# Shaping a nanobody against an Asp23/Gls24 family protein

The target is an Asp23/Gls24 family protein from Pseudonocardiaceae.

Target sequence: MTAGATPDDPGLLAEAIANEVLGHPAVVRLDGGAFGALATHLPGRKVAGVRVTELGEPVEIGVVLRLTGSLPAVTGDLRTRVRAIAGDVPVHVEVTDVDTGEVPSEVDGTAPGTPEQPGKRVG

Starting nanobody, numbered sequentially along the chain: QVQLQESGGGLVQPGSSLRLSCAASGFTFDDLNMHWVRQAPGKGPEWVSIIISSINFKNYATSVKGRFSISRDNPSKTLYLQMNSLRPEDSAVYYCAREDRNRPGDSIFDLLDYRGQGTQVTVSS

Predicted structure:
Amino acid sequence: MTAGATPDDPGLLAEAIANEVLGHPAVVRLDGGAFGALATHLPGRKVAGVRVTELGEPVEIGVVLRLTGSLPAVTGDLRTRVRAIAGDVPVHVEVTDVDTGEVPSEVDGTAPGTPEQPGKRVG
Amino acid sequence: QVQLQESGGGLVQPGSSLRLSCAASGFTFDDLNMHWVRQAPGKGPEWVSIIISSINFKNYATSVKGRFSISRDNPSKTLYLQMNSLRPEDSAVYYCAREDRNRPGDSIFDLLDYRGQGTQVTVSS
Repeated sequence: MTAGATPDDPGLLAEAIANEVLGHPAVVRLDGGAFGALATHLPGRKVAGVRVTELGEPVEIGVVLRLTGSLPAVTGDLRTRVRAIAGDVPVHVEVTDVDTGEVPSEVDGTAPGTPEQPGKRVG
Repeated sequence: QVQLQESGGGLVQPGSSLRLSCAASGFTFDDLNMHWVRQAPGKGPEWVSIIISSINFKNYATSVKGRFSISRDNPSKTLYLQMNSLRPEDSAVYYCAREDRNRPGDSIFDLLDYRGQGTQVTVSS
């Protein structure tokens, strides 16, 4: 029934993806994004931060990541792990925010040579 | 310390069934997604199946869907692959593999930890 390696139940797929993403050491949480658009709606519940609409369609995830290294490497790894579950479909990762532990080596806006804020915001 | 040992392969005729086993030790088997991968002579590795640790979710490569069934028994730390309606193109060395959450990669094979020798399945008349 299902084309390629995708499962027959979008709800189970969305839950499996959510569990995998939340288990990743760089992920703080799933995030439904602006207006909660990144979600899979099921009878009586929803899976926020994972959008699976129809089998064989692209899968979308929204995440808040820890700033622990290369964001492109982390998002690439997340994409690969989600594809291992969802099969041969495109996987899109939206980083809705990055949780920075402000580091003293990047001083605040009054520090020598850096008048602006050291932290970052990703919206 | 991590060990995976595959067994159950053999030489069979087309249409036959086999059940592969993978005995695991040295890690918390219950918490990890497990996979089957196969490699035929002169070809690259081919992903076959996944079973998820957290929920009752399984998935298969298109080439085996409907014929193969993955399962696990957490008390005995054993992964299984039931293979029905075997075809000559299923001939390969079959490996079980665990996902390595600490190894990033751009391919599923980069994420998998293969430790065993594999088990040979040969389907021929």

All structures and binding outcomes here are computational predictions, and none has been measured.

## The CDR3 and CDR2 contact patches

The first candidate makes two mutations in the nanobody's CDR3, R103E and L111E, and is predicted to diminish binding sharply. In the starting design, the backbone of R103 hydrogen-bonds to target R81, while L111 rests against target T80 and R81. The variant has no reliable bound model. Glutamate might look like a natural partner for R81, but burying a charge where leucine sat probably carries a cost. The starting design remains the template, the best design so far and the base for new mutations.

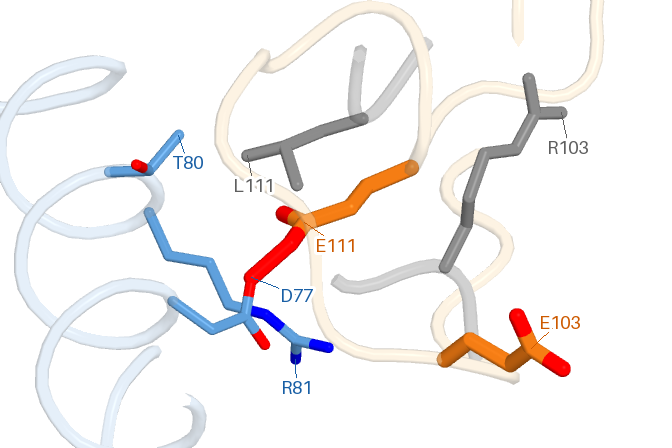
L111E and R103E, with old side chains in gray, new ones in orange, and target D77, T80 and R81 in blue. Each close-up shows one of several predicted models, with close polar atoms joined by dashes; only those that persist from model to model count as bonds in the text.

Pairing F57S in CDR2 with L111R is predicted to be very damaging. The binder's F57 covers a nonpolar patch formed by target P7, L12, L13, A16 and I85. Serine is probably too small and polar to stand in, and arginine at 111 would bring a positive charge toward target R81. No convincing complex emerges.

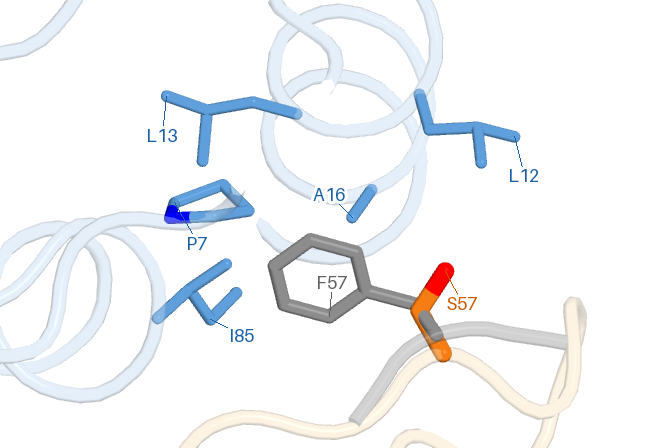
F57S laid onto the earlier design's pose, with target P7, L12, L13, A16 and I85.

H35Y in CDR1 and G105A in CDR3 are together predicted to boost binding. Histidine only grazes target A84, whereas the longer tyrosine packs against it. At 105, alanine keeps glycine's backbone hydrogen bond to target D77 and trades the one to T80 for packing. Elsewhere, framework W47 gains a hydrogen bond to the backbone of target A84 and binder I108 meets target R83, while binder S54 and I55 let go of target N19 and E15, respectively. A snugger fit along the helix bearing T80 and A84 may explain the gain. Both mutations enter the template.

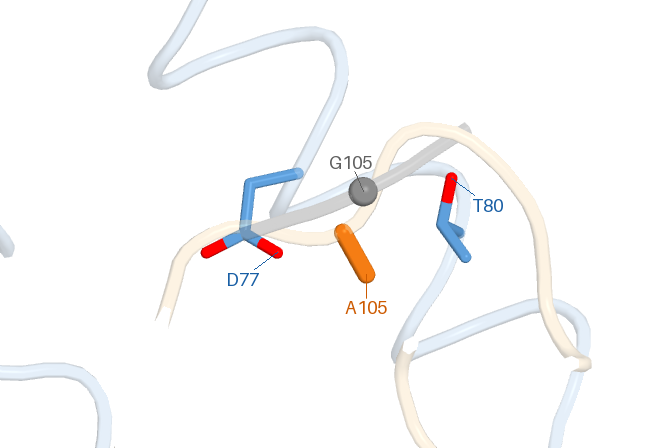
G105A beside target D77 and T80.

With I55L in CDR2 and L111K, predicted binding diminishes. Leucine at binder position 55 touches target A16 just as isoleucine does. Lysine at 111 forms a salt bridge with target D77 and leans on T80, but its charge sits near R81, the target residue that L111 packs against. Repulsion there may outweigh the new salt bridge.

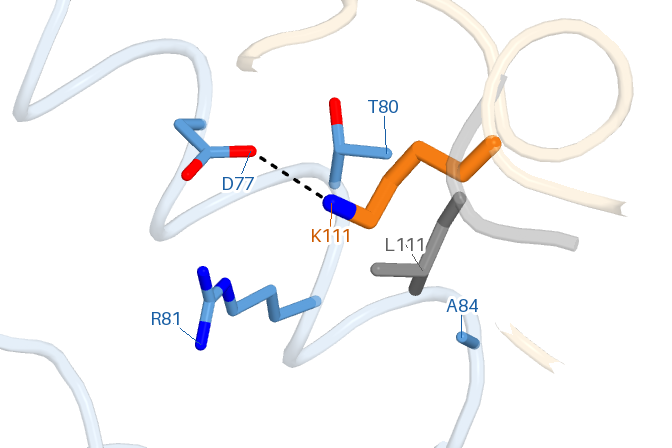
L111K among target D77, T80, R81 and A84.

## CDR1 and CDR2 around target A84 and I85

Combining I55Y and N59T, both in CDR2, is predicted to be severely damaging. In the template, I55 lies against target A16, and N59 hydrogen-bonds to the backbone of target I85 and A86. Tyrosine could crowd the first site, and threonine may not reach the second. These remain guesses, since the variant cannot be placed on the target with confidence.

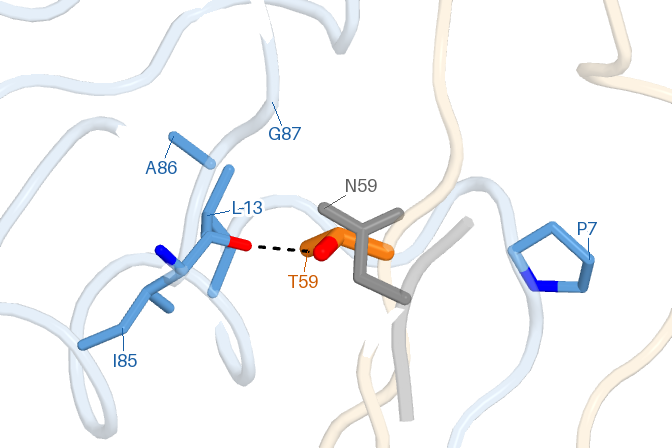
N59T with target P7, L13, I85, A86 and G87.

The next candidate, Y35H with S53P in CDR2, is predicted to diminish binding. Back as histidine, residue 35 hardly reaches target A84. The W47 bond to that residue's backbone disappears, as does the I108 contact with target R83. Both arrived with Y35, which suggests that tyrosine supports them. Binder position 53 has no consistent target contact as either residue, though proline could still alter the loop.

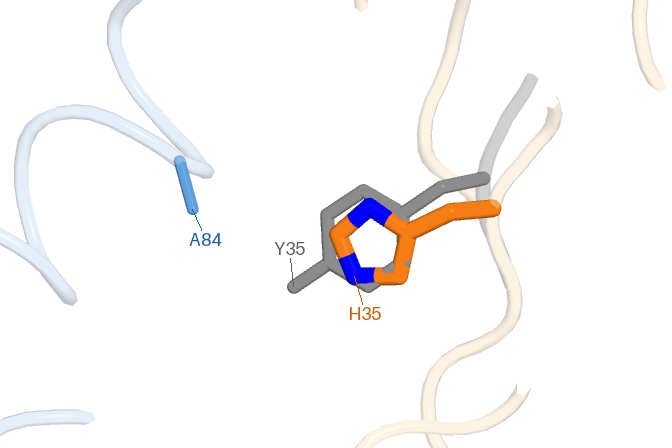
Y35H next to target A84.

N33K in CDR1, made alongside F57W, is predicted to be damaging. Lysine turns a marginal contact with target E20 into a salt bridge. Tryptophan keeps phenylalanine's contacts with target L12, L13 and I85 but loses A16. The larger ring may fit the patch less well, or the salt bridge may not repay the cost of stripping water from its charges.

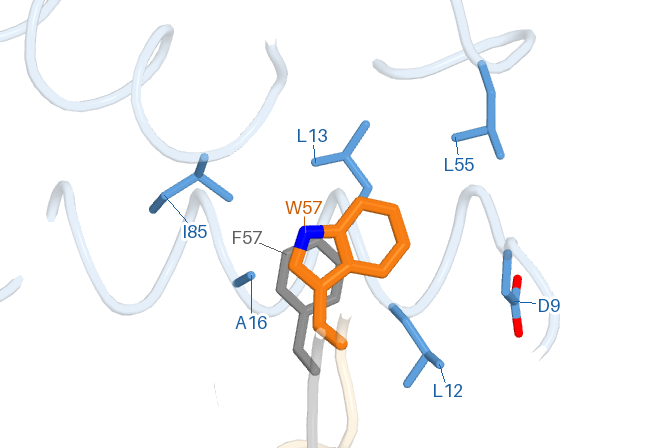
F57W with target D9, L12, L13, A16, L55 and I85.

For I50E in CDR2 plus L111V, the prediction is greatly diminished binding. The template's I50 packs against target I85 and its L111 against target R81, and the variant finds no dependable binding position. Glutamate would press a charge onto a hydrophobic side chain, while valine shortens the reach of position 111. Either could be responsible.

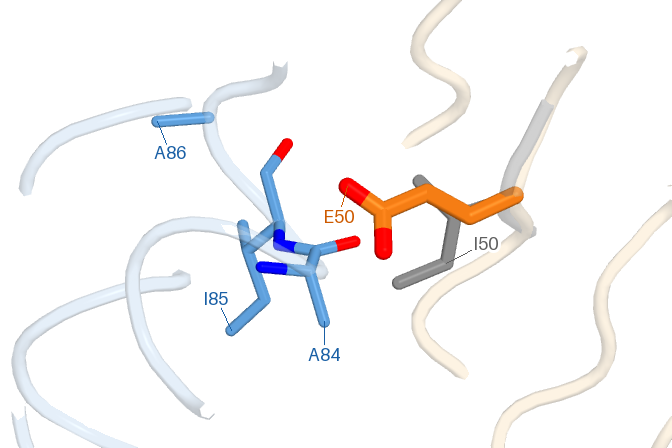
I50E overlaid on the earlier design's pose, with target A84, I85 and A86.

## The loops facing target L12, E20 and R81

N56G in CDR2 and L111Y are jointly predicted to be advantageous. Where leucine contacts target R81, tyrosine spreads across T80, R81 and A84 and also hydrogen-bonds to target E20. A broad ring with a polar tip seems well suited to a packing surface with a carboxylate at its edge. Binder N56 has no lasting target contact, whereas glycine brushes target A5 and L12, and the neighboring I55 now packs against L12. Glycine's flexibility may help CDR2 settle, so the credit belongs to the pair. Both are carried forward in the template.

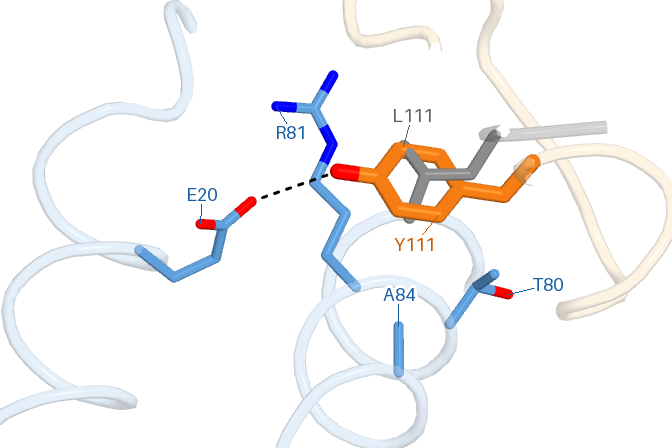
L111Y with target E20, T80, R81 and A84.

The CDR3 mutations R103L and D106Q are predicted to diminish binding. Residue 103 goes from skimming target D77 to making a backbone hydrogen bond with R81. Residue 106 stays peripheral, lightly touching target T80 and now A73. Although binder W47 gains packing against target A84, I55 loses target L12, and both the Y111 packing and the template's A105 backbone bond to target T80 are gone. These indirect losses may matter more than the changes at the mutated sites.

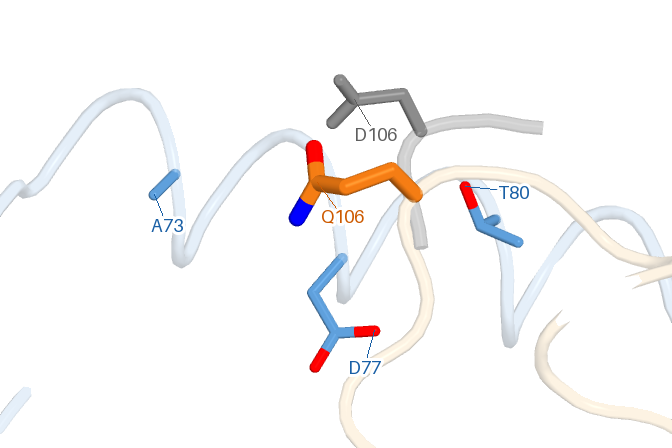
D106Q near target A73, D77 and T80.

Introducing F57L and Y111L is predicted to be highly damaging. Leucine at 57 holds on to target L12 and L13 but misses A16 and I85. Leucine at 111 retains target T80 and R81 but gives up A84 and the bond to E20. The nanobody shifts, gaining a hydrogen bond from framework T62 to target D88, while its I55 leaves target A16 and its A105 loses the bond to T80. Leucine apparently cannot span either surface as the rings do.

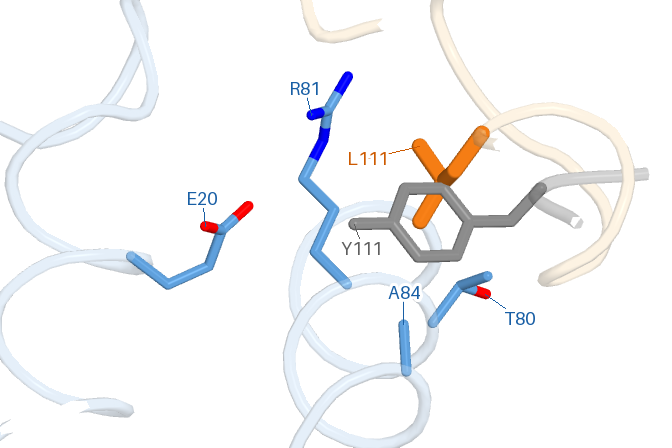
Y111L with target E20, T80, R81 and A84.

At the same positions, F57V and Y111V are predicted to diminish binding drastically, and no trustworthy complex is modelled. Valine is shorter still than leucine. It probably covers little of the target patch around L12 and L13, and it has no hydroxyl to offer target E20. Hydrophobic character alone seems insufficient for this pair of sites.

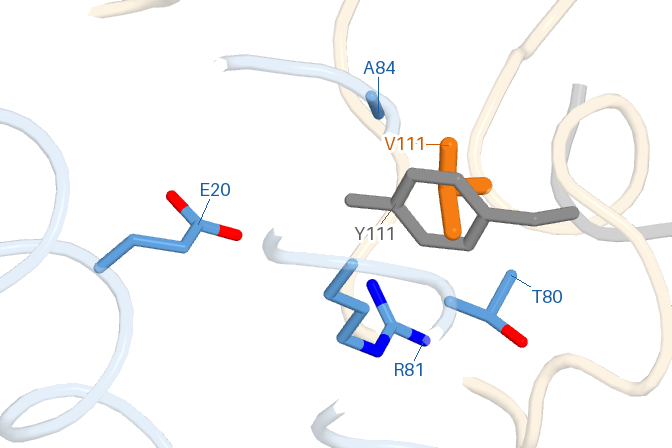
Y111V with target E20, T80, R81 and A84.

R101N and P104H, both in CDR3, are predicted to do heavy damage to binding. The template's R101 forms a salt bridge with target E20, despite lying near the positive R81, and P104 sits against target D77. Asparagine cannot supply the charge, and histidine lacks the backbone constraint with which proline may shape the loop. With both changed and the variant's placement uncertain, the two effects cannot be separated.

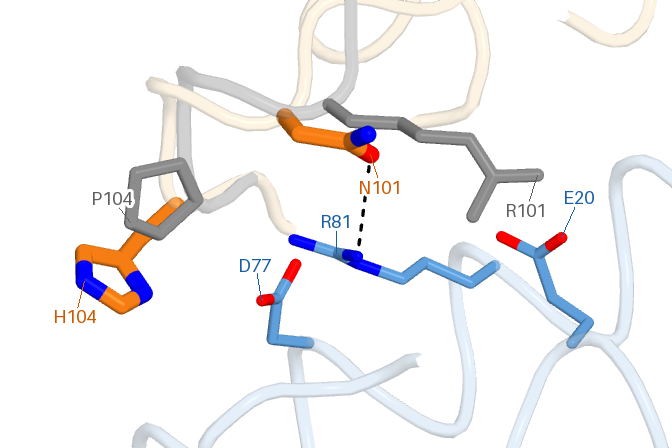
P104H and R101N with target E20, D77 and R81.

A candidate carrying G56L and A105S is predicted to be damaging. Leucine at 56, like glycine, only brushes target L12, and the faint touch on target A5 is gone. Serine at 105 keeps the backbone bonds to target D77 and T80, and binder W47 even gains packing against A84. The contacts do not explain this result.

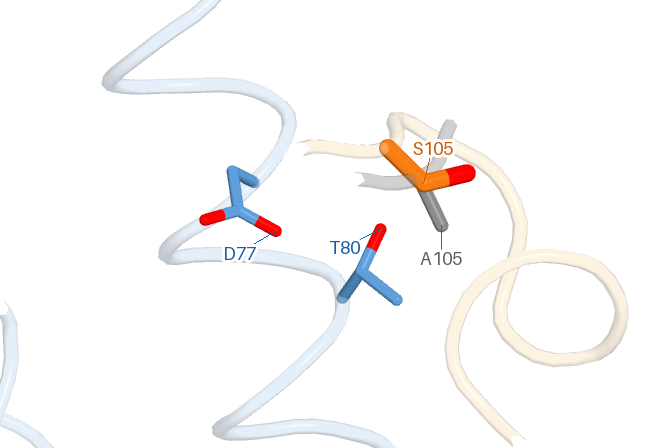
A105S beside target D77 and T80.

## The target's loop residues and the E20 site

N59L in CDR2 with D113A in CDR3 is predicted to boost binding. Leucine gives up asparagine's hydrogen bonds to the backbone of target I85 and A86, and instead packs against A86 and the target's loop residue L55. The nanobody repositions: its I52 reaches target A16 and its I108 reaches D88, while its I55 and F57 release A16 and F57 also leaves I85. Nonpolar packing may suit this corner better than the polar bonds do. Binder residue 113 has no stable target contact before or after, but removing its negative charge could also help near an acidic target surface. Both mutations join the template.

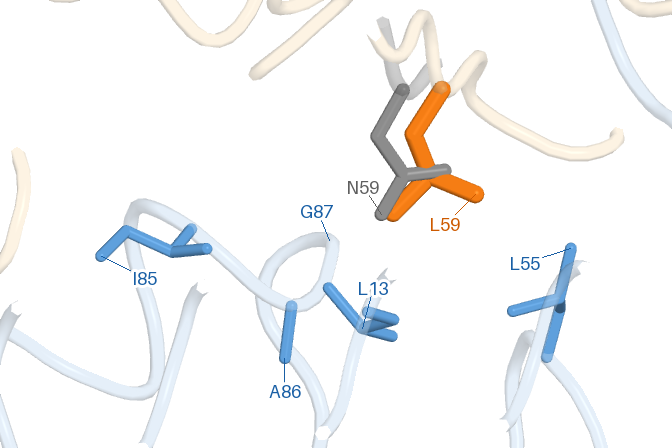
N59L with target L13, L55, I85, A86 and G87.

R101Y combined with Y111M is predicted to diminish binding steeply. In the template, both positions engage target E20, R101 through a salt bridge and Y111 through a hydrogen bond. The R101 backbone also bonds to target R81, and the Y111 ring covers T80, R81 and A84. The variant yields no credible bound arrangement, plausibly because it removes the charge and the hydroxyl that hold E20. The template is unchanged.

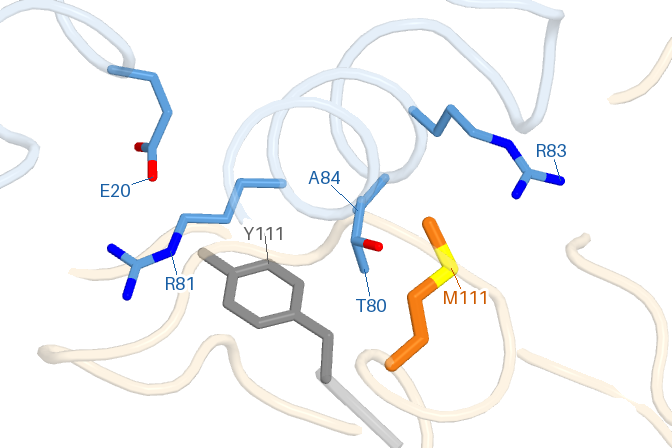
Y111M placed on the earlier design's pose, with target E20, T80, R81, R83 and A84.

## The whole interface

The best design of the series is the N59L and D113A candidate, which also carries H35Y, N56G, G105A and L111Y. It is predicted to bind far better than the start, and its interface is modelled with moderate confidence.

Its sequence: QVQLQESGGGLVQPGSSLRLSCAASGFTFDDLNMYWVRQAPGKGPEWVSIIISSIGFKLYATSVKGRFSISRDNPSKTLYLQMNSLRPEDSAVYYCAREDRNRPADSIFDYLAYRGQGTQVTVSS

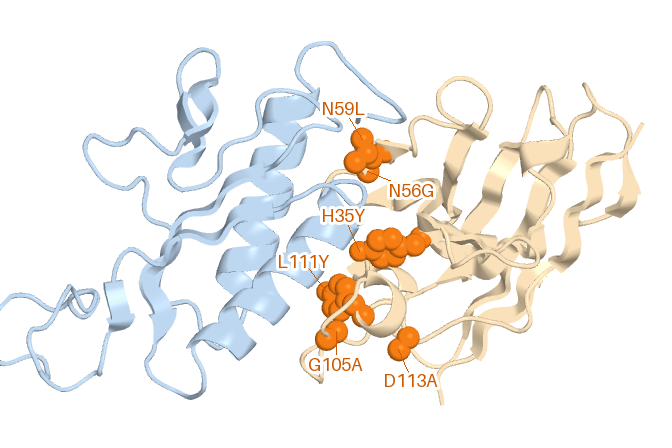
The final complex, with the target in pale blue, the binder in pale orange, and side chains that differ from the start as orange spheres.

Because the mutations come in pairs, the preferences of single positions are inferences. Along the target helix running through D77 to A84, the predictions favor close packing: tyrosine at binder position 35, proline at 104, a small alanine at 105, and tyrosine at 111, supported by the binder's W47 and I108. Target E20 is best served by the hydroxyl of Y111 together with a positive arginine at 101.

In CDR2, the predictions favor a hydrophobic face: phenylalanine at 57 against target L12 and L13, leucine at 59 against target L55 and A86, and isoleucines at binder positions 50, 52 and 55, with a flexible glycine at 56.

They disfavor charged or smaller side chains at 111, smaller or bulkier replacements for F57, a negative charge at 50, and giving up R101. They also argue against trading packing for a new salt bridge, since both lysine candidates gain one and are still predicted to bind less well.